A nanobody against a Halanaerobiales nucleotidyltransferase domain-containing protein

The starting design is a 112-residue nanobody that sits against a largely helical surface of its target, a nucleotidyltransferase domain-containing protein from Halanaerobiales. All structures and binding effects described here are computed, not measured.

Target sequence: MDVDRERIESKEEIKKYFAGEEDIMAAYLFGSHGTEYETPLSDIDFAILYREGEESGLMRDMQVMAGLSSILGIEDIDIVNLNKAPILLQHEIISSGELLYERDRETVSDFIYYVLTFAYDEKIRARKYYDEYEKALKKEYLNE

Starting design: EVQLVESGGGLVQAGGSLRLSCVASGIDLKRAMIAWYRQPPGNERDWVATIFSQFINYADSVKGRFTVSRDNAKNTLYLQMNSLEPEDTATYYCWDYKRKIWGQGTLVTVSS

A model of the two together, with the target as the first chain:
């Protein structure tokens, strides 16, 4: 009860933070946080989709990390720049992560369409892993 | 009618630059997922780059040398090719992911 309540309260504060940062279009929570594989030393990972035209990711990522650390009261937070992440990581994040914040639905829908479409195309080129990726894509996206 | 038309191909010396255009009709490039492919003489088409909205990806062989851009007012996609090598010789095509259509292609020849 108390752990679940604390997580809910922190998520609302995190969403309020994201809403106030006009260059943040979406944020995902991912990694081992909240899974059966979570350990005492697990990091909390956030993936941030920034507004089009954001060139410098590192300094902004560090600012966002500091803001979230202040809200959560912890220092071992990792930020993934979703705009620049490799396609397979983008796919894993949208498939198994939790969408915490979206500024507008069209932008997030466009990103998801792009990731699913391009990841499928990459899978065809990388024959070694073809069957595994196709099974995962079909299970998660084509049945819906 | 939906159509993609490439242009800007030609003969260029190694180390040179060339800018290709892909003009779309019946497709709003602002909302389209489009790729550049190239077909070297006697070979299959190779993926070069993909653009959708703000997201752009490049094949490893062209990263740092090629840049994709879009002019929404002209509904035109560009491929800026710098530091060209003889291995970049190919017919270059646009591909629309949604409609599964190719343009006619434009030939680029890079001489040594």
């Amino acid at each position: 009860m108390d752990v679940d309540r604390e997580r809910i309260e922190s998520k609302e504060e995190i969403k309020k933070y994201f809403a106030g940062e006009e260059d943040i279009m979406a944020a995902y929570l991912f990694g081992s946080h909240g899974t059966e594989y979570e350990t005492p030393l697990s990091d909390i990972d956030f993936a941030i989709l920034y507004r089009e035209g954001e060139e410098s990711g590192l300094m902004r990522d560090m600012q966002v990390m500091a803001g979230l650390s202040s809200i959560l009261g912890i220092e071992d937070i990792d930020i993934v720049n979703l705009n620049k992440a490799p396609i397979l990581l983008q796919h894993e994040i949208i498939s198994s992560g939790e969408l915490l914040y979206e500024r507008d639905r069209e932008t997030v829908s466009d990103f998801i369409y792009y990731v699913l479409t391009f990841a499928y195309d990459e899978k065809i080129r990388a024959r070694k892993y073809y069957d595994e990726y196709e099974k995962a894509l079909k299970k998660e996206y084509l049945n819906e | 009618e939906v159509q993609l038309v490439e242009s800007g191909g030609g003969l260029v010396q190694a180390g040179g630059s060339l800018r290709l255009s892909c003009v779309a009709s019946g497709i709003d490039l602002k909302r389209a997922m489009i790729a550049w492919y190239r077909q070297p003489p006697g070979n299959e088409r190779d993926w070069v780059a993909t653009i959708f909205s703000q997201f752009i990806n490049y094949a490893d062989s062209v990263k740092g040398r090629f840049t994709v851009s879009r002019d929404n007012a002209k509904n035109t996609l560009y491929l800026q090719m710098n530091s060209l090598e003889p291995e970049d010789t190919a017919t270059y095509y646009c591909w629309d992911y949604k409609r599964k259509i190719w343009g006619q292609g434009t030939l680029v020849t890079v001489s040594s």

Numbering runs sequentially along each chain and follows no antibody scheme. The binder's Met33, in CDR1, lies against target Tyr113, Tyr114, Thr117 and Phe118. CDR2 covers the same aromatic patch and reaches a loop at target Glu52, while CDR3 meets target Asp121. In the binder's framework, Trp47 rests on target Phe118 and Arg125, and Tyr37 hydrogen-bonds to that arginine. Each round mutates the reference, meaning the best design so far.

1. Q54R and K100D are made together. Binder Gln54 leans on target Glu52 and hydrogen-bonds to its backbone, while Lys100, in CDR3, has no lasting contact. Predicted affinity following these mutations turns out much lower. No reliable pose emerges. Losing the glutamine's hydrogen bond may contribute, but the two effects cannot be separated.

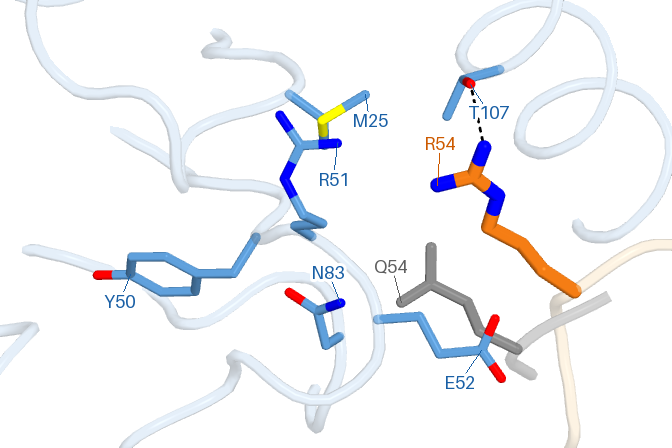
Q54R is shown with the old side chain in gray, the new one in orange, and target residues including Arg51 and Glu52 in blue. Dashes in these pictures mark polar contacts in a single prediction; only those that persist from model to model count as bonds in the text.

2. F52W and N57Y enlarge two CDR2 residues: Phe52, which touches target Asp110, Tyr113 and Tyr114, and Asn57, which touches target Phe118. Seemingly, the variant's computed affinity is far below that of the reference. Its placement is uncertain, perhaps because one or both larger side chains crowd the helical surface.

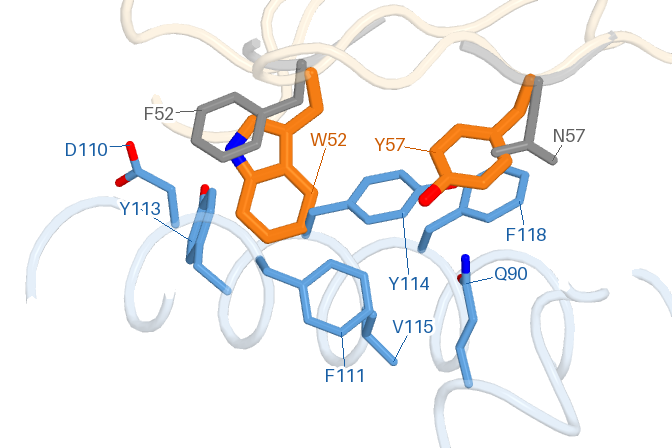
F52W and N57Y are overlaid on the reference pose beside target Asp110, Tyr113, Tyr114 and Phe118.

3. Y97G removes a CDR3 side chain that lies against target Thr117 and Asp121 and hydrogen-bonds to the latter. With Y97G in place, predicted binding falls steeply, and no dependable pose remains. Glycine can neither cover that surface nor reach the carboxylate, and it may also loosen the loop.

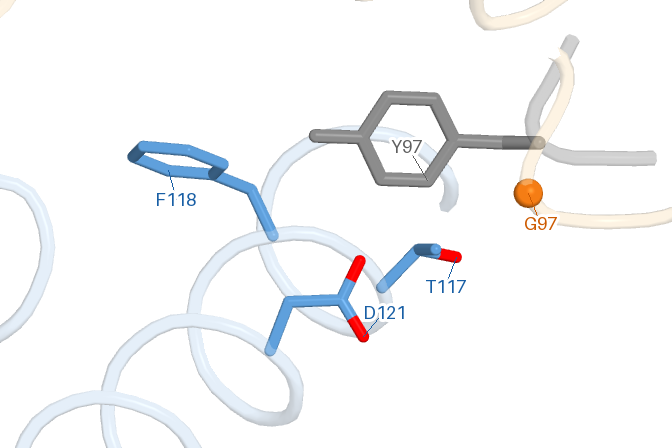
Y97G is shown with target Thr117, Phe118 and Asp121.

4. N57Y, now alone, replaces the binder's asparagine beside target Phe118. This variant is predicted to be a much weaker binder than the reference. It has no well-defined pose, suggesting that a large ring fits poorly here. This mutation could account for round 2, leaving the effect of F52W unknown.

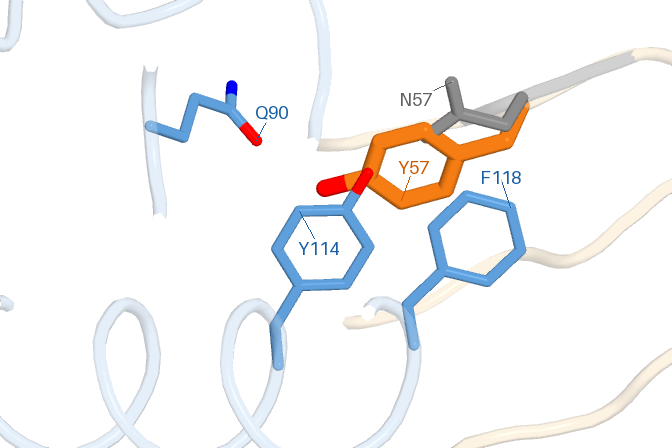
N57Y is overlaid on the reference pose near target Gln90, Tyr114 and Phe118.

5. F55D puts a carboxylate in place of the CDR2 ring that rests on target Phe111 and Tyr114. With F55D, the modelled binder may well hold the target less avidly. It adopts a different pose, in which Asp55 forms a salt bridge with target Lys123. The new ion pair apparently does not repay the lost aromatic packing.

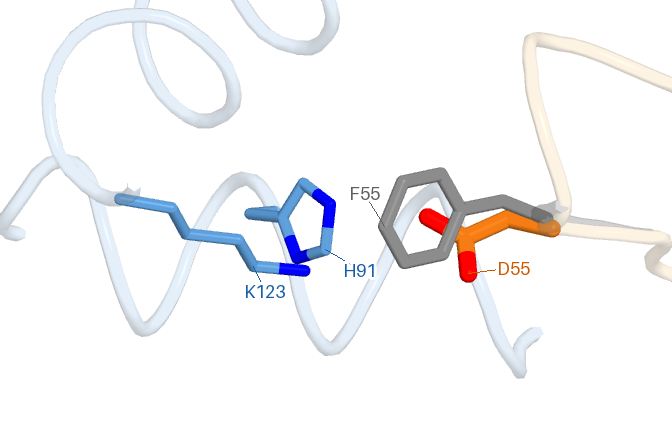
F55D is shown near target His91 and Lys123, with the earlier binder overlaid on the variant's pose.

6. T50F changes a CDR2 residue touching target Phe118, and Y97D replaces the partner of target Thr117 and Asp121. Computed affinity following the pair turns out lower. Phe50 contacts target Tyr114 and Phe118, but binder Met33 loses both, and Asp97 only grazes target Thr117. The new ring may simply displace the methionine, while the aspartate probably repels target Asp121.

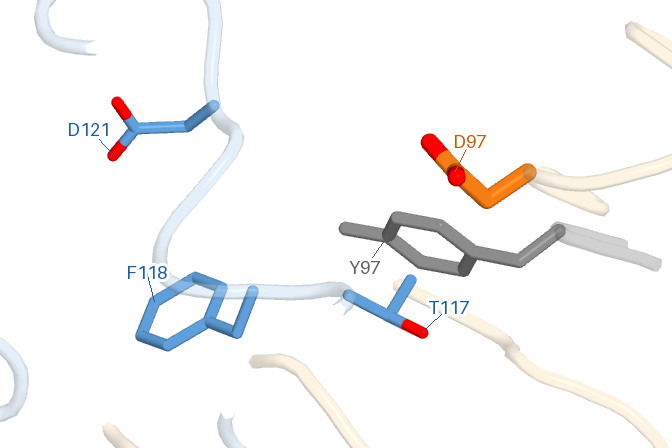
Y97D is shown with target Thr117, Phe118 and Asp121.

7. N57V exchanges the binder's amide next to target Phe118 for a branched hydrocarbon. The variant's predicted affinity appears lower than that of the reference, and its pose is unresolved. Since valine and tyrosine both do worse, the position may depend on asparagine's polar amide as well as its size.

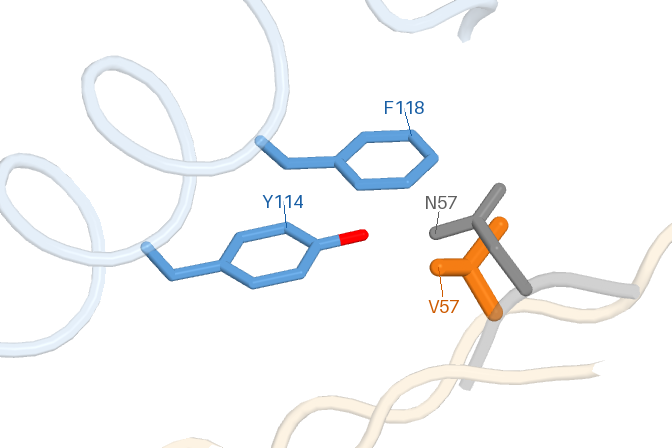
N57V is shown with target Tyr114 and Phe118.

8. F52L substitutes a smaller, aliphatic side chain for the binder's ring on target Asp110, Tyr113 and Tyr114. With F52L in place, predicted binding rises. Leu52 keeps the same partners, and target Tyr114 gains a contact with binder Thr50 and a hydrogen bond with the backbone of binder Asn57. Leucine plausibly lets CDR2 settle closer while preserving nonpolar cover. This variant replaces the starting design as the reference.

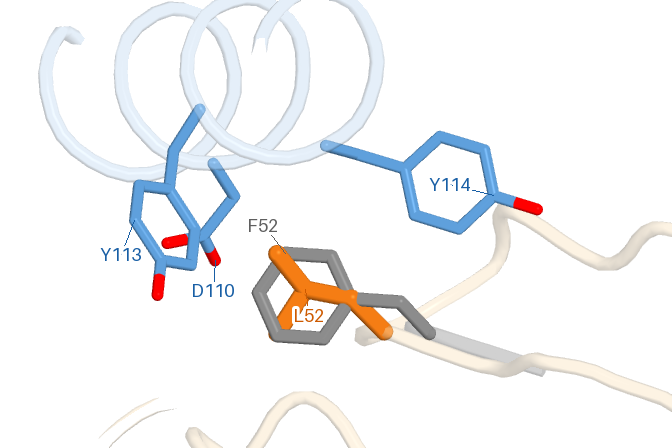
F52L is shown with target Asp110, Tyr113 and Tyr114.

9. I56T alters a CDR2 residue that only brushes target Tyr114, and Y97H shortens the ring that meets target Thr117 and Asp121. The variant is computed to be a far weaker binder than the reference, and it cannot be placed reliably. Histidine may fall short of Asp121, although an effect of I56T cannot be excluded.

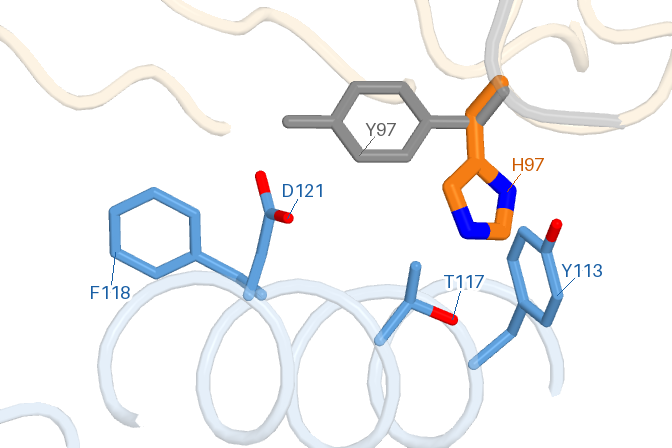
Y97H is overlaid on the reference pose near target Thr117, Phe118 and Asp121.

10. L52R and Y97K introduce positive charges where the binder's leucine touches target Asp110, Tyr113 and Tyr114 and its tyrosine touches target Thr117 and Asp121. With both, the binder is expected to bind far less avidly. No convincing pose results, so nearby acids do not guarantee a gain. Arginine may be too long and polar for the leucine's site, but neither mutation is tested alone.

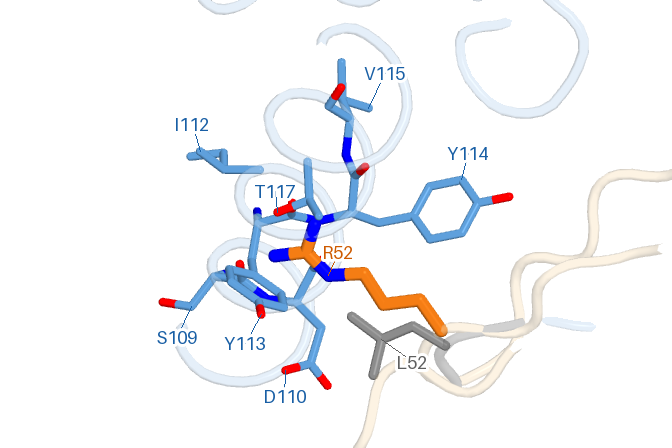
L52R is overlaid on the reference pose among target Asp110, Tyr113 and Tyr114.

11. F55S removes a binder ring that, in the current reference, nestles among target Leu49, Asp110, Phe111 and Tyr114. Predicted affinity following F55S turns out much lower. The pose becomes indeterminate, probably because a small, polar serine leaves this mostly hydrophobic site unfilled.

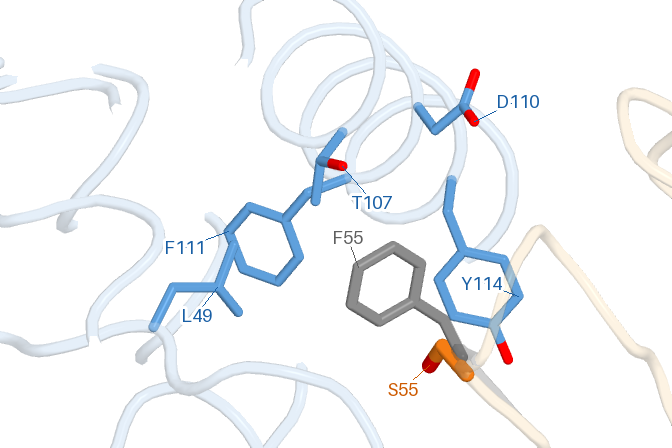
F55S is overlaid on the reference pose among target Leu49, Asp110, Phe111 and Tyr114.

12. Y97F deletes only the hydroxyl of the binder tyrosine that touches target Thr117 and hydrogen-bonds to Asp121. Seemingly, the variant's computed affinity is far lower than the reference's, and no trustworthy pose is found. Because the ring is retained, the result points to hydrogen-bond donation to Asp121 as a central task of this position.

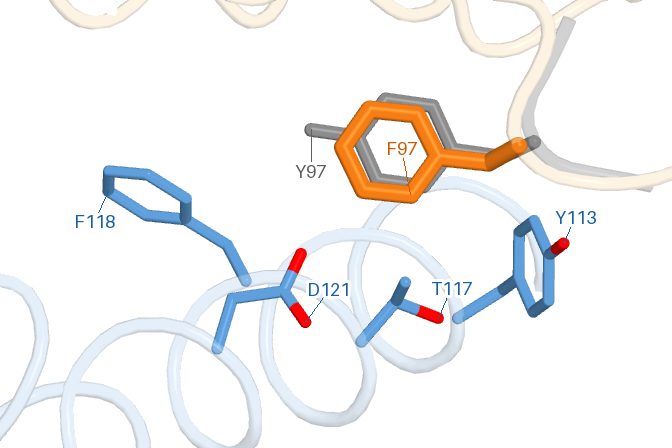
Y97F is shown with target Tyr113, Thr117, Phe118 and Asp121.

13. Q54I replaces the binder glutamine that lies on target Glu52 and bonds to its backbone. With Q54I in place, modelled binding falls. Ile54 still touches Glu52 but makes no hydrogen bond, and the bond between binder Tyr37 and target Arg125 also disappears. The target's loop seems better served by a neutral amide.

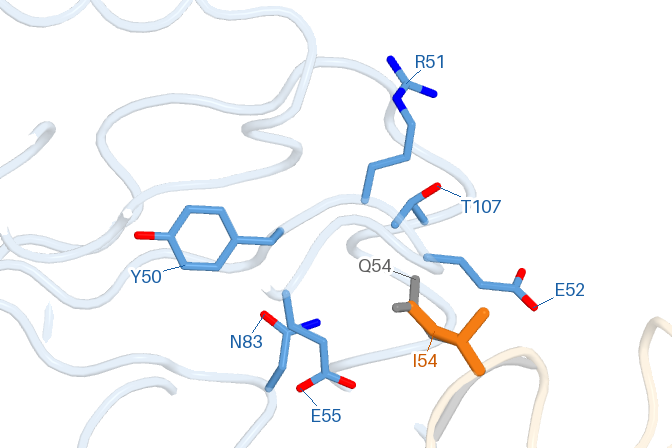
Q54I is shown with target Tyr50, Arg51, Glu52 and Glu55.

14. I56Y enlarges the binder residue that skims target Tyr114, and Y97R replaces the tyrosine on target Thr117 and Asp121. The variant is predicted to be a stronger binder than the reference. Arg97 keeps both contacts and forms a salt bridge with Asp121. Tyr56 only grazes target Glu55 and Tyr114, and binder Tyr37 loses its bond to target Arg125. A long, charged hydrogen-bond donor is a plausible source of gain, but the contributions are not isolated. Both mutations join F52L in the new reference.

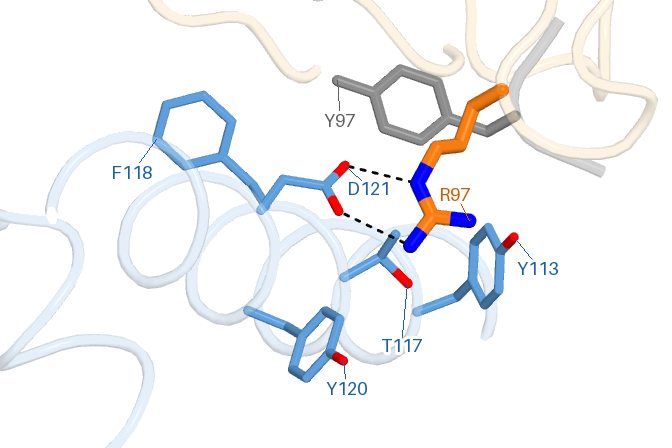
Y97R is shown with target Thr117, Tyr120 and Asp121.

15. F55T places a short, branched alcohol where the binder's ring meets target Leu49, Asp110, Phe111 and Tyr114. With F55T, the modelled binder may well bind much less avidly. It finds no settled pose. Like serine, threonine probably offers too little nonpolar surface.

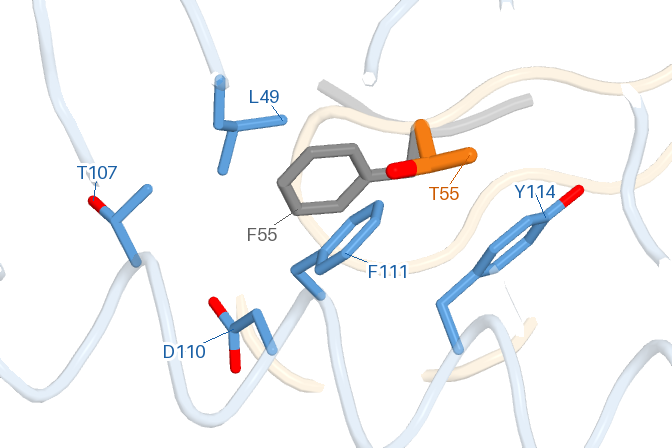
F55T is overlaid on the reference pose among target Leu49, Asp110, Phe111 and Tyr114.

16. F55W offers a larger ring to the same site, among target Leu49, Asp110, Phe111 and Tyr114. Computed affinity following F55W turns out far lower, with no reliable pose to explain why. Aromatic character alone appears insufficient, and the indole may exceed the available space.

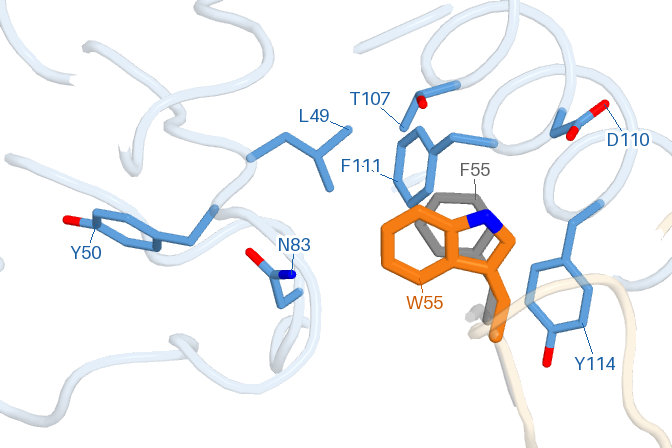
F55W is shown with target Leu49, Asp110, Phe111 and Tyr114.

The best design overall is that of round 14, carrying F52L, I56Y and Y97R. It is predicted to bind far better than the starting design, and its interface is modelled with moderate confidence.

Final design: EVQLVESGGGLVQAGGSLRLSCVASGIDLKRAMIAWYRQPPGNERDWVATILSQFYNYADSVKGRFTVSRDNAKNTLYLQMNSLEPEDTATYYCWDRKRKIWGQGTLVTVSS

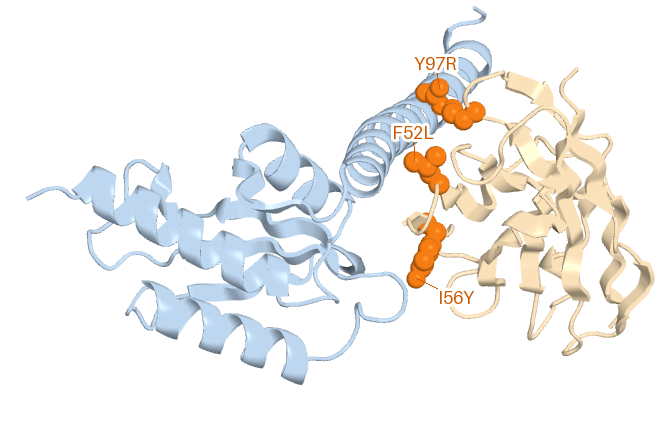
The whole final complex is shown with the target in pale blue, the binder in pale orange, and the side chains that differ from the start as orange spheres.

The predictions favor a binder that covers target Phe111, Tyr113, Tyr114 and Phe118 with closely sized, mostly nonpolar side chains. The binder's Met33, Trp47 and Thr50 supply part of this cover. Position 52 does better with leucine than with phenylalanine, whereas position 55 prefers phenylalanine to every replacement tried.

Around that core, the predictions favor well-placed polar groups. Binder Gln54 bonds to the backbone of target Glu52, and binder Asn57 bonds to target Tyr114. Position 97 appears to need a donor that reaches target Asp121, either tyrosine or, in the best design, arginine accompanied by Tyr56. The final model also has salt bridges from binder Arg31 to target Glu106 and from binder Glu44 to target Lys128, though no round tests them.

The predictions disfavor small polar residues or tryptophan at binder position 55, tyrosine or valine at 57, isoleucine at 54, and glycine or phenylalanine at 97. Arginine at 52 or 54 and aspartate, histidine or lysine at 97 occur only in unfavorable pairs of mutations, so the case against each is less certain.